Client: The target is a DUF427 domain-containing protein from Rhodospirillales.

Target sequence: MTDESHRAEISMAGEPYVAKVAGVTVARSDRAMVLEEVYGEKSYPPVIYFPREDVAAESLQPTDHHSHCPIKGDASYFTVKADGEALENAAWTYPQPLPQAAAVKGYVAFYPDKVIVERA

Starting nanobody: EVQLLESGGGLVQPGGSLRLSCAASGRGFSLYNMAWFRQAPGKERELVSEIFWNGRTIYADSVKGRFTISRDNSKNTLYLQMNSLKPEDTAVYYCNAERLGLPEPENYWGQGTLVTVSS

Modelled complex:
């Protein structure tokens, strides 16, 4: 029953967030969601998800990369472009999430070692 | 993307002490759960201790009270202070960095450092 202990919990951030590449804002939202993933007694850093409409459309270029999470579903990826930078596969979305990730359907999240995500 | 390099292993007498270090390269060290595992000859690799991204720690029962895990995020370094060493602690010790929450889980291992506890 290893999958029983693998859970995702989603809540509203309750405050504004921004995502930046090289000082350029690529997303800003008052409606960001926080996803917290746990496995047994282990916890992991929360991930901020932005409504798609709050992400600068010109900053996202879809790629052919995909991945699967057994509790979140199939992720699609974007290259994040800003200020002459192109960060391959630096953002993802779950277009058809599994139930535990339903609240972030179509939202966009960013890899924190490639894109700075912080309170606005 | 993260590379891990252990150091500090060696030969020590029972009752002695060693301090292991694991230097991490790459970005985002503070975002990883870091752990020490060990593998003795003929045995499976086992968890010794883990320190989470938020500083919470866990220890294997066999090392509680004798070993202390710590991390210094400003130096991208994980430590294991090993006191009151026993022959049963003889093993190759491995550094591990792990993260869920990303759409592809990340899990990185060092090459290991040998600790021998022998009279």
């Amino acid at each position: 029953m290893t999958d029983e202990s693998h859970r995702a919990e989603i809540s509203m951030a309750g405050e504004p967030y921004v995502a930046k590449v090289a000082g350029v804002t690529v997303a800003r939202s008052d409606r960001a969601m926080v996803l917290e993933e746990v496995y047994g007694e282990k916890s992991y850093p929360p991930v901020i998800y932005f409504p798609r409409e709050d992400v600068a459309a010109e900053s996202l270029q879809p790629t052919d990369h995909h991945s699967h999470c057994p509790i979140k579903g199939d992720a699609s990826y974007f290259t994040v472009k800003a200020d002459g930078e192109a960060l391959e596969n630096a953002a993802w979305t779950y277009p058809q999430p599994l139930p535990q990730a339903a609240a972030v359907k179509g939202y966009v999240a960013f890899y924190p070692d490639k894109v700075i995500v912080e309170r606005a | 993307e993260v590379q891990l390099l252990e150091s500090g292993g060696g030969l020590v007498q029972p009752g002695g002490s060693l301090r292991l270090s694991c230097a991490a390269s790459g970005r985002g060290f503070s975002l990883y759960n870091m752990a020490w595992f060990r593998q003795a000859p003929g045995k499976e690799r086992e968890l010794v201790s883990e320190i989470f991204w938020n500083g919470r720690t866990i220890y294997a029962d066999s090392v509680k009270g004798r070993f202390t895990i710590s991390r210094d995020n400003s130096k991208n370094t994980l430590y294991l202070q090993m006191n009151s060493l026993k022959p049963e602690d003889t093993a190759v010790y491995y550094c591990n960095a792990e993260r869920l929450g990303l759409p592809e889980p990340e899990n990185y291992w060092g090459q290991g450092t040998l600790v021998t506890v022998s009279s």

Consultant: The structures and binding effects discussed here all come from computation rather than measurement.

Client: Numbering each chain sequentially, what does Gly28Thr + Phe52Tyr do to the nanobody?

Consultant: The modelled interface improves, and this candidate becomes the parent. In CDR1, Gly28 has no steady contact, whereas threonine rests against the target's Pro112 and Asp113. In CDR2, tyrosine lies against target Lys42 as phenylalanine did. The added CDR1 contact may explain the gain, but neither substitution is tested alone.

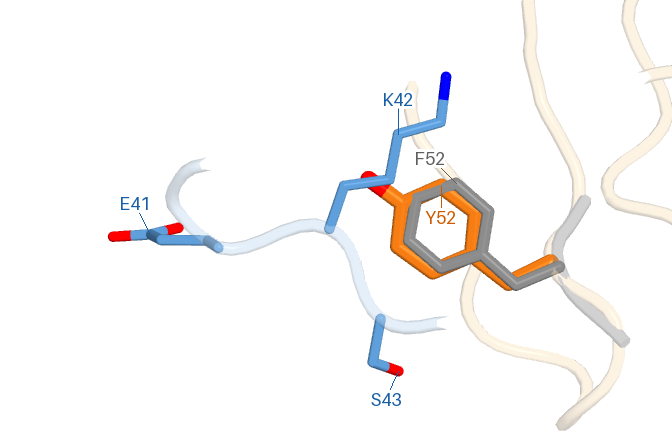
Phe52Tyr beside target Glu41, Lys42 and Ser43, with the old side chain gray, the new one orange and target residues blue. Here and below, any dashes link polar atoms that lie close in one sampled model; the discussion ignores those that don't recur across predictions.

Client: What about Pro103Ile, in CDR3?

Consultant: That is a predicted loss. Proline nestles against the target's aromatic Tyr77, Trp92 and Tyr111, while isoleucine only grazes Ser67 and Tyr77. The binder's Gly101 also loses its backbone hydrogen bonds to target Glu37 and Lys72, suggesting that proline's rigid ring holds the loop in shape.

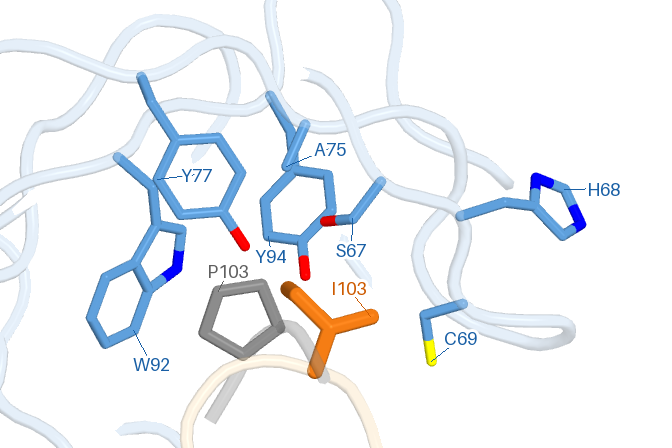
Pro103Ile with target Ser67, Tyr77 and Trp92.

Client: And Glu98Gln, also in CDR3?

Consultant: The modelled interface deteriorates. Glutamate forms a salt bridge with target Lys42, and both hydrogen-bonds to and leans on Tyr44. Glutamine is similar in size but hardly reaches either, so the negative charge probably matters.

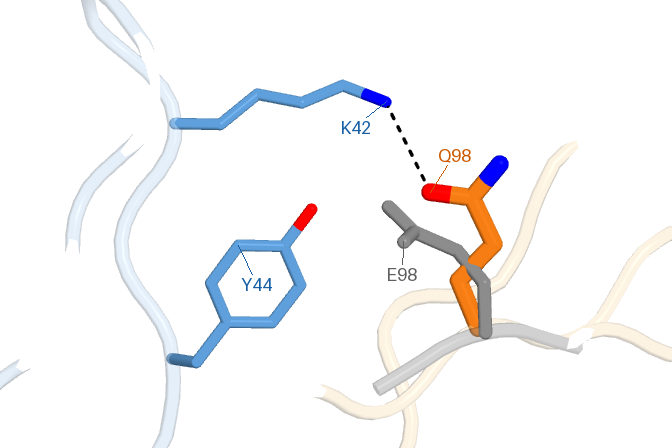
Glu98Gln with target Lys42 and Tyr44.

Client: How does Thr28Ala + Gly101Pro fare?

Consultant: It brings a predicted loss. Alanine keeps contact with target Asp113 but gives up Pro112. Proline at 101 meets target Tyr44, Pro45 and Val47, but glycine's backbone hydrogen bonds to Glu37 and Lys72 vanish. Proline has no backbone NH to donate, which may contribute, though either substitution could be responsible.

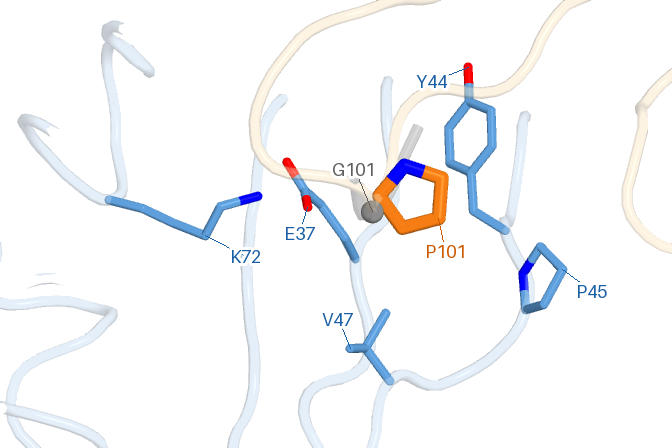
Gly101Pro with target Glu37, Tyr44, Pro45, Val47 and Lys72.

Client: What happens with Pro103Leu?

Consultant: The modelled interface deteriorates relative to the parent. Leucine touches target His65 and Tyr77 but leaves Trp92 and Tyr111, and the binder's Gly101 again loses both backbone bonds. Being hydrophobic seems insufficient here.

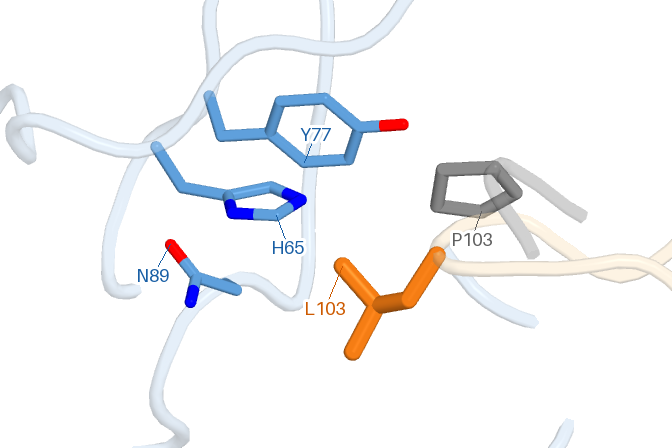
Pro103Leu with target His65, Tyr77 and Asn89, the old binder overlaid on the new pose.

Client: And Leu31Ile + Leu102Tyr, in CDR1 and CDR3?

Consultant: The predicted loss is large. Isoleucine at 31 keeps target Pro112 but drops Pro45. Tyrosine at 102 retains leucine's partners, Trp92 and Tyr111, and adds Val47 and Pro112. These contacts don't account for such a drop, and it can't be assigned to one substitution.

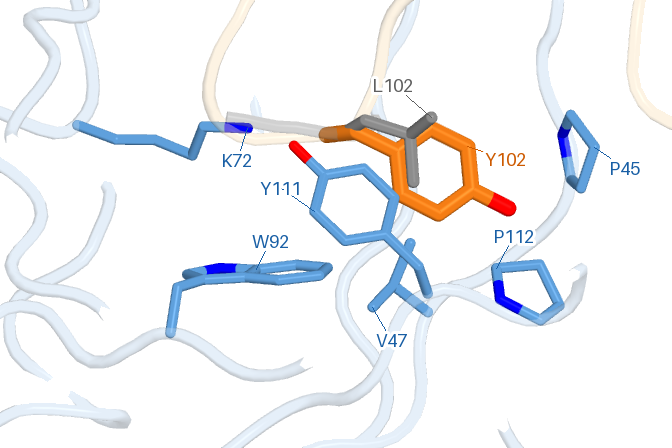
Leu102Tyr with target Val47, Trp92, Tyr111 and Pro112.

Client: What does Arg99Tyr do in CDR3?

Consultant: The modelled interface deteriorates sharply. Arginine only brushes target Tyr44, Pro45, Val47 and Pro112, and tyrosine settles onto the first two. However, the binder's Gly101 loses its bond to Glu37, and its Leu102 comes off Trp92. The cost may lie in disturbing the rest of the loop.

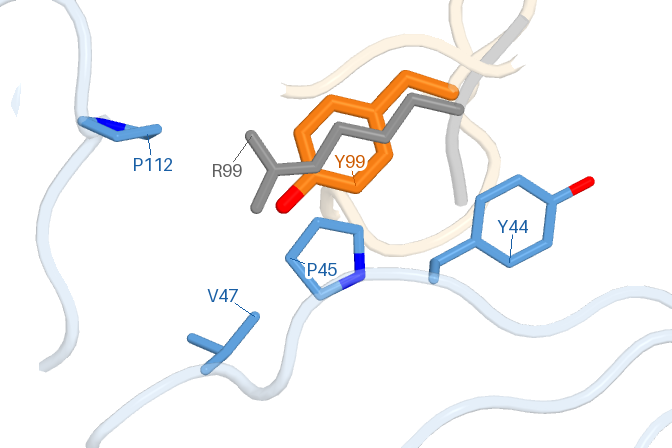
Arg99Tyr with target Tyr44, Pro45, Val47 and Pro112.

Client: How about Leu102Ser?

Consultant: A large predicted loss follows. Leucine lies against target Trp92 and Tyr111, whereas serine reaches only Tyr111. A small polar side chain is probably a poor cover for this aromatic surface.

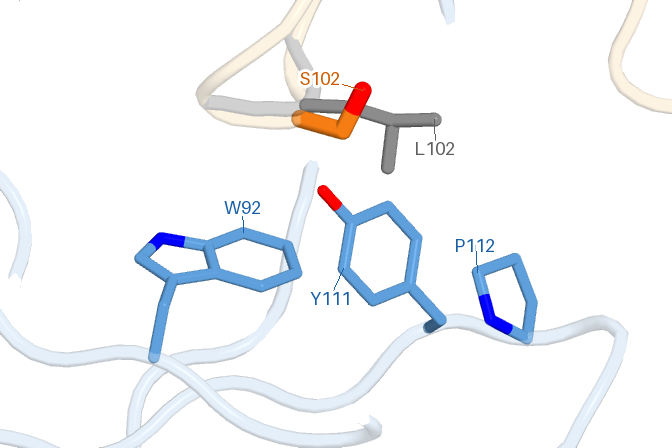
Leu102Ser with target Trp92, Tyr111 and Pro112.

Client: And Arg99Lys?

Consultant: Here the modelled interface deteriorates greatly. Lysine replaces arginine's glancing contacts with a salt bridge to target Asp113, yet the binder's Gly101 loses its bonds to Glu37 and Lys72. As with tyrosine, the neighbouring loop suffers, so arginine may support its shape in a way that charge alone cannot.

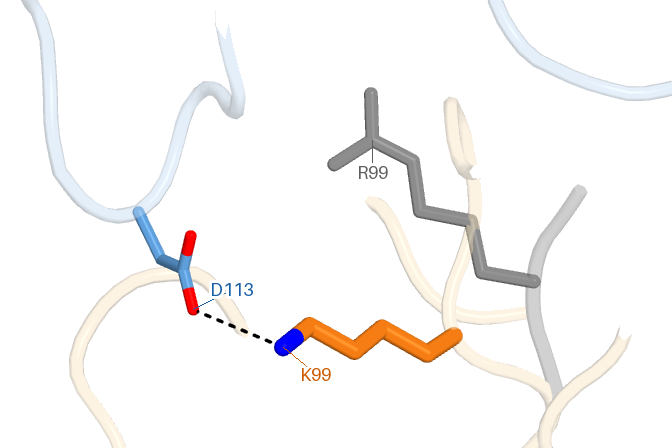
Arg99Lys with target Asp113, the old binder overlaid on the new pose.

Client: What comes of Asn33Gly + Arg56His, in CDR1 and CDR2?

Consultant: The pair gives a large predicted loss. Asn33 hydrogen-bonds to the backbone of target Ser43 and sits against Tyr44, while Arg56 forms a salt bridge with Glu41. Neither replacement holds a steady contact, and the binder's Glu98 lets go of Tyr44 too. The grip on this target loop appears to loosen, though each substitution's share is unknown.

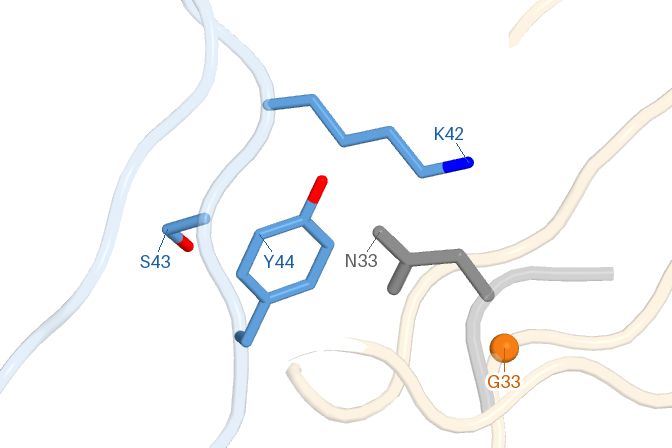
Asn33Gly with target Lys42, Ser43 and Tyr44.

Client: And Leu31Phe + Leu100Phe?

Consultant: The modelled interface deteriorates. At 31, phenylalanine keeps target Pro112 but trades Pro45 for Asp113. At 100, in CDR3, it keeps Glu37 and Tyr44 and adds Tyr39. Both pairs that alter Leu31 lose Pro45, which may matter, but neither isolates that position.

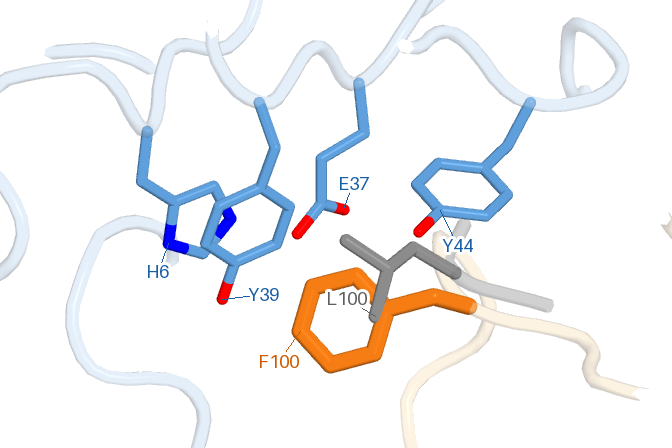
Leu100Phe with target Glu37, Tyr39 and Tyr44.

Client: What about Pro103Phe?

Consultant: The result is a predicted loss. Phenylalanine moves to target Ser67 and Cys69, abandoning all of proline's aromatic partners, and the binder's Gly101 loses its backbone bonds. Isoleucine and leucine show much the same pattern, which points to a need for proline's compact, constrained shape.

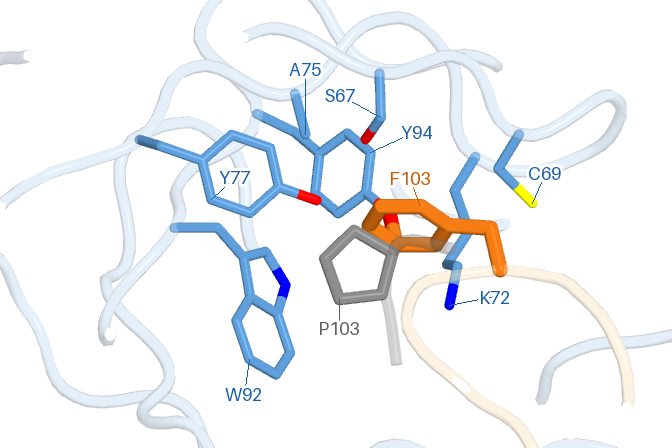
Pro103Phe with target Ser67, Cys69, Tyr77 and Trp92.

Client: How does Asn33Glu compare with the parent?

Consultant: Its modelled interface deteriorates severely. Glutamate loses asparagine's hold on the target's Ser43 backbone and Tyr44, merely skimming Ser43 and Pro45. The binder's Glu98 also leaves Tyr44, as in the Asn33Gly candidate. Asparagine's amide can donate a hydrogen bond, which neither a carboxylate nor glycine's missing side chain can supply, and that probably helps secure this region.

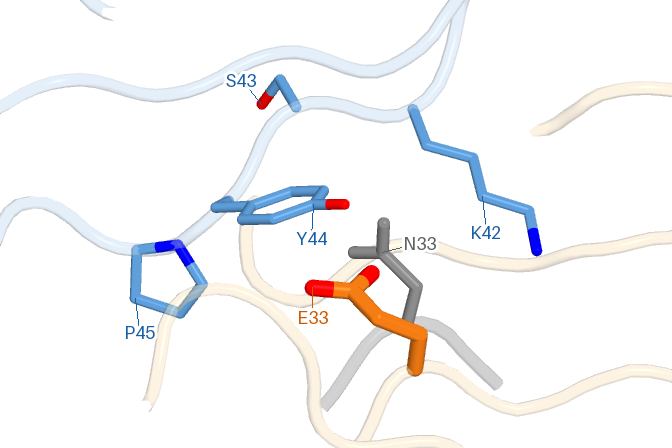
Asn33Glu with target Ser43, Tyr44 and Pro45.

Client: And Gly101Asn?

Consultant: This is a predicted gain, and the candidate becomes the parent. Glycine bonded to target Glu37 and Lys72 through its backbone. Asparagine keeps the Lys72 bond, rests against Glu37 and Tyr44, and hydrogen-bonds to the backbone of Pro45. Unlike proline, it adds a side chain while retaining a backbone NH and offering a polar group, which may be why it fits. The binder's Thr28 and Arg99 also form bonds with Asp113, though both appear in losing candidates too.

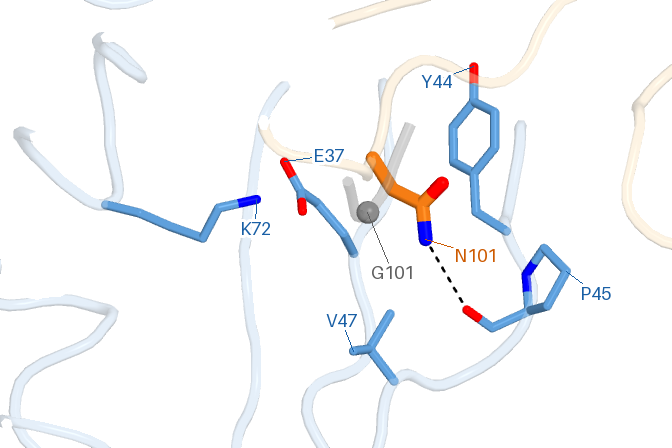
Gly101Asn with target Glu37, Tyr44, Pro45 and Lys72.

Client: What does Leu100Arg do?

Consultant: The modelled interface is essentially unchanged, so the parent stays. Arginine lies against target Tyr39 and Tyr44 as leucine does, presumably using its long hydrocarbon stem. The binder's Asn101 picks up Val47 but loses Glu37 and Lys72.

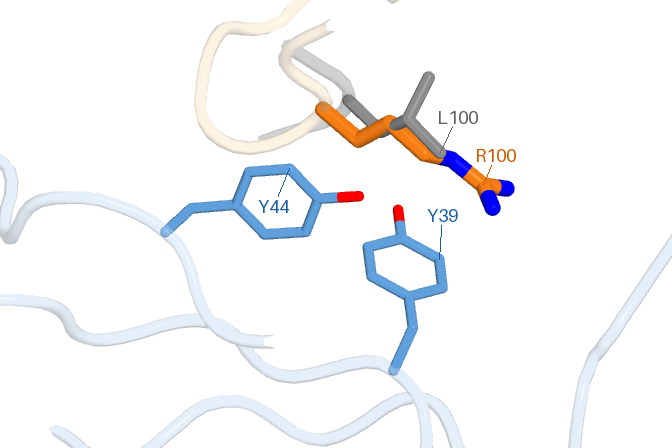
Leu100Arg with target Tyr39 and Tyr44.

Client: And Arg56Lys + Leu100Arg?

Consultant: There is no clear predicted gain or loss, and the parent is kept. Arginine at 100 again contacts both target tyrosines. Lysine at 56 scarcely reaches target Glu41, giving up arginine's salt bridge and backbone hydrogen bond. Since Leu100Arg alone is neutral, those bonds seem dispensable in this setting.

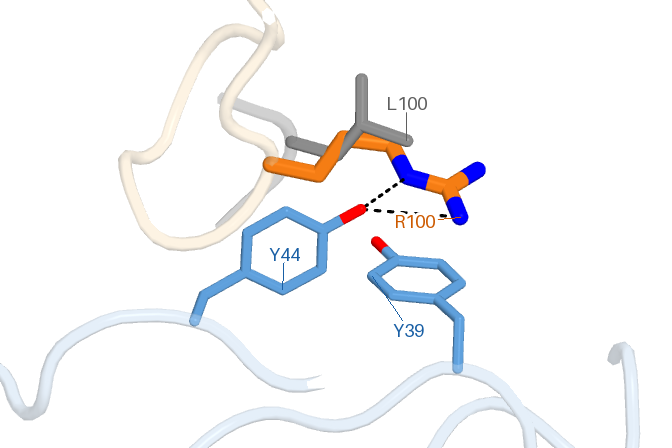
Leu100Arg with target Tyr39 and Tyr44, in the candidate that also carries Arg56Lys.

Client: Which design is best overall?

Consultant: The one carrying Gly28Thr + Phe52Tyr + Gly101Asn. It shows a large predicted gain over the start, and its interface is modelled with confidence.

Final sequence: EVQLLESGGGLVQPGGSLRLSCAASGRTFSLYNMAWFRQAPGKERELVSEIYWNGRTIYADSVKGRFTISRDNSKNTLYLQMNSLKPEDTAVYYCNAERLNLPEPENYWGQGTLVTVSS

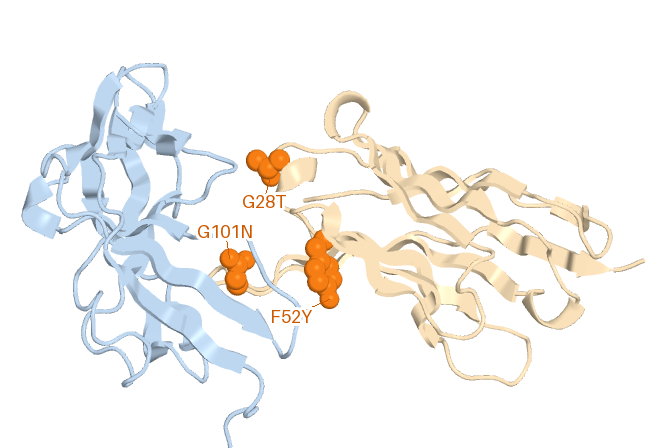
The final complex, with the target pale blue, the binder pale orange and side chains that differ from the start as orange spheres.

Client: What does this target want from a binder?

Consultant: The predictions favor a hold on two areas. Along the target's Lys42 to Pro45 loop, they favor the binder's Asn33 for backbone hydrogen bonding, negatively charged Glu98 for Lys42 and Tyr44, and Asn101's small amide for Pro45. On the aromatic surface of target Tyr77, Trp92 and Tyr111, they favor hydrophobic Leu102 and rigid Pro103, with Arg99 apparently supporting that binder loop. Thr28 and Tyr52 help as a pair, and Leu31 is the safer choice against target Pro45 and Pro112. Position 100 tolerates arginine, as 56 does lysine alongside it.

They disfavor neutralizing binder position 98, putting an acid at 33, shrinking 102 to serine, or replacing Arg99 or Pro103. A new contact seldom pays in these models when it comes with the loss of CDR3's existing bonds and packing.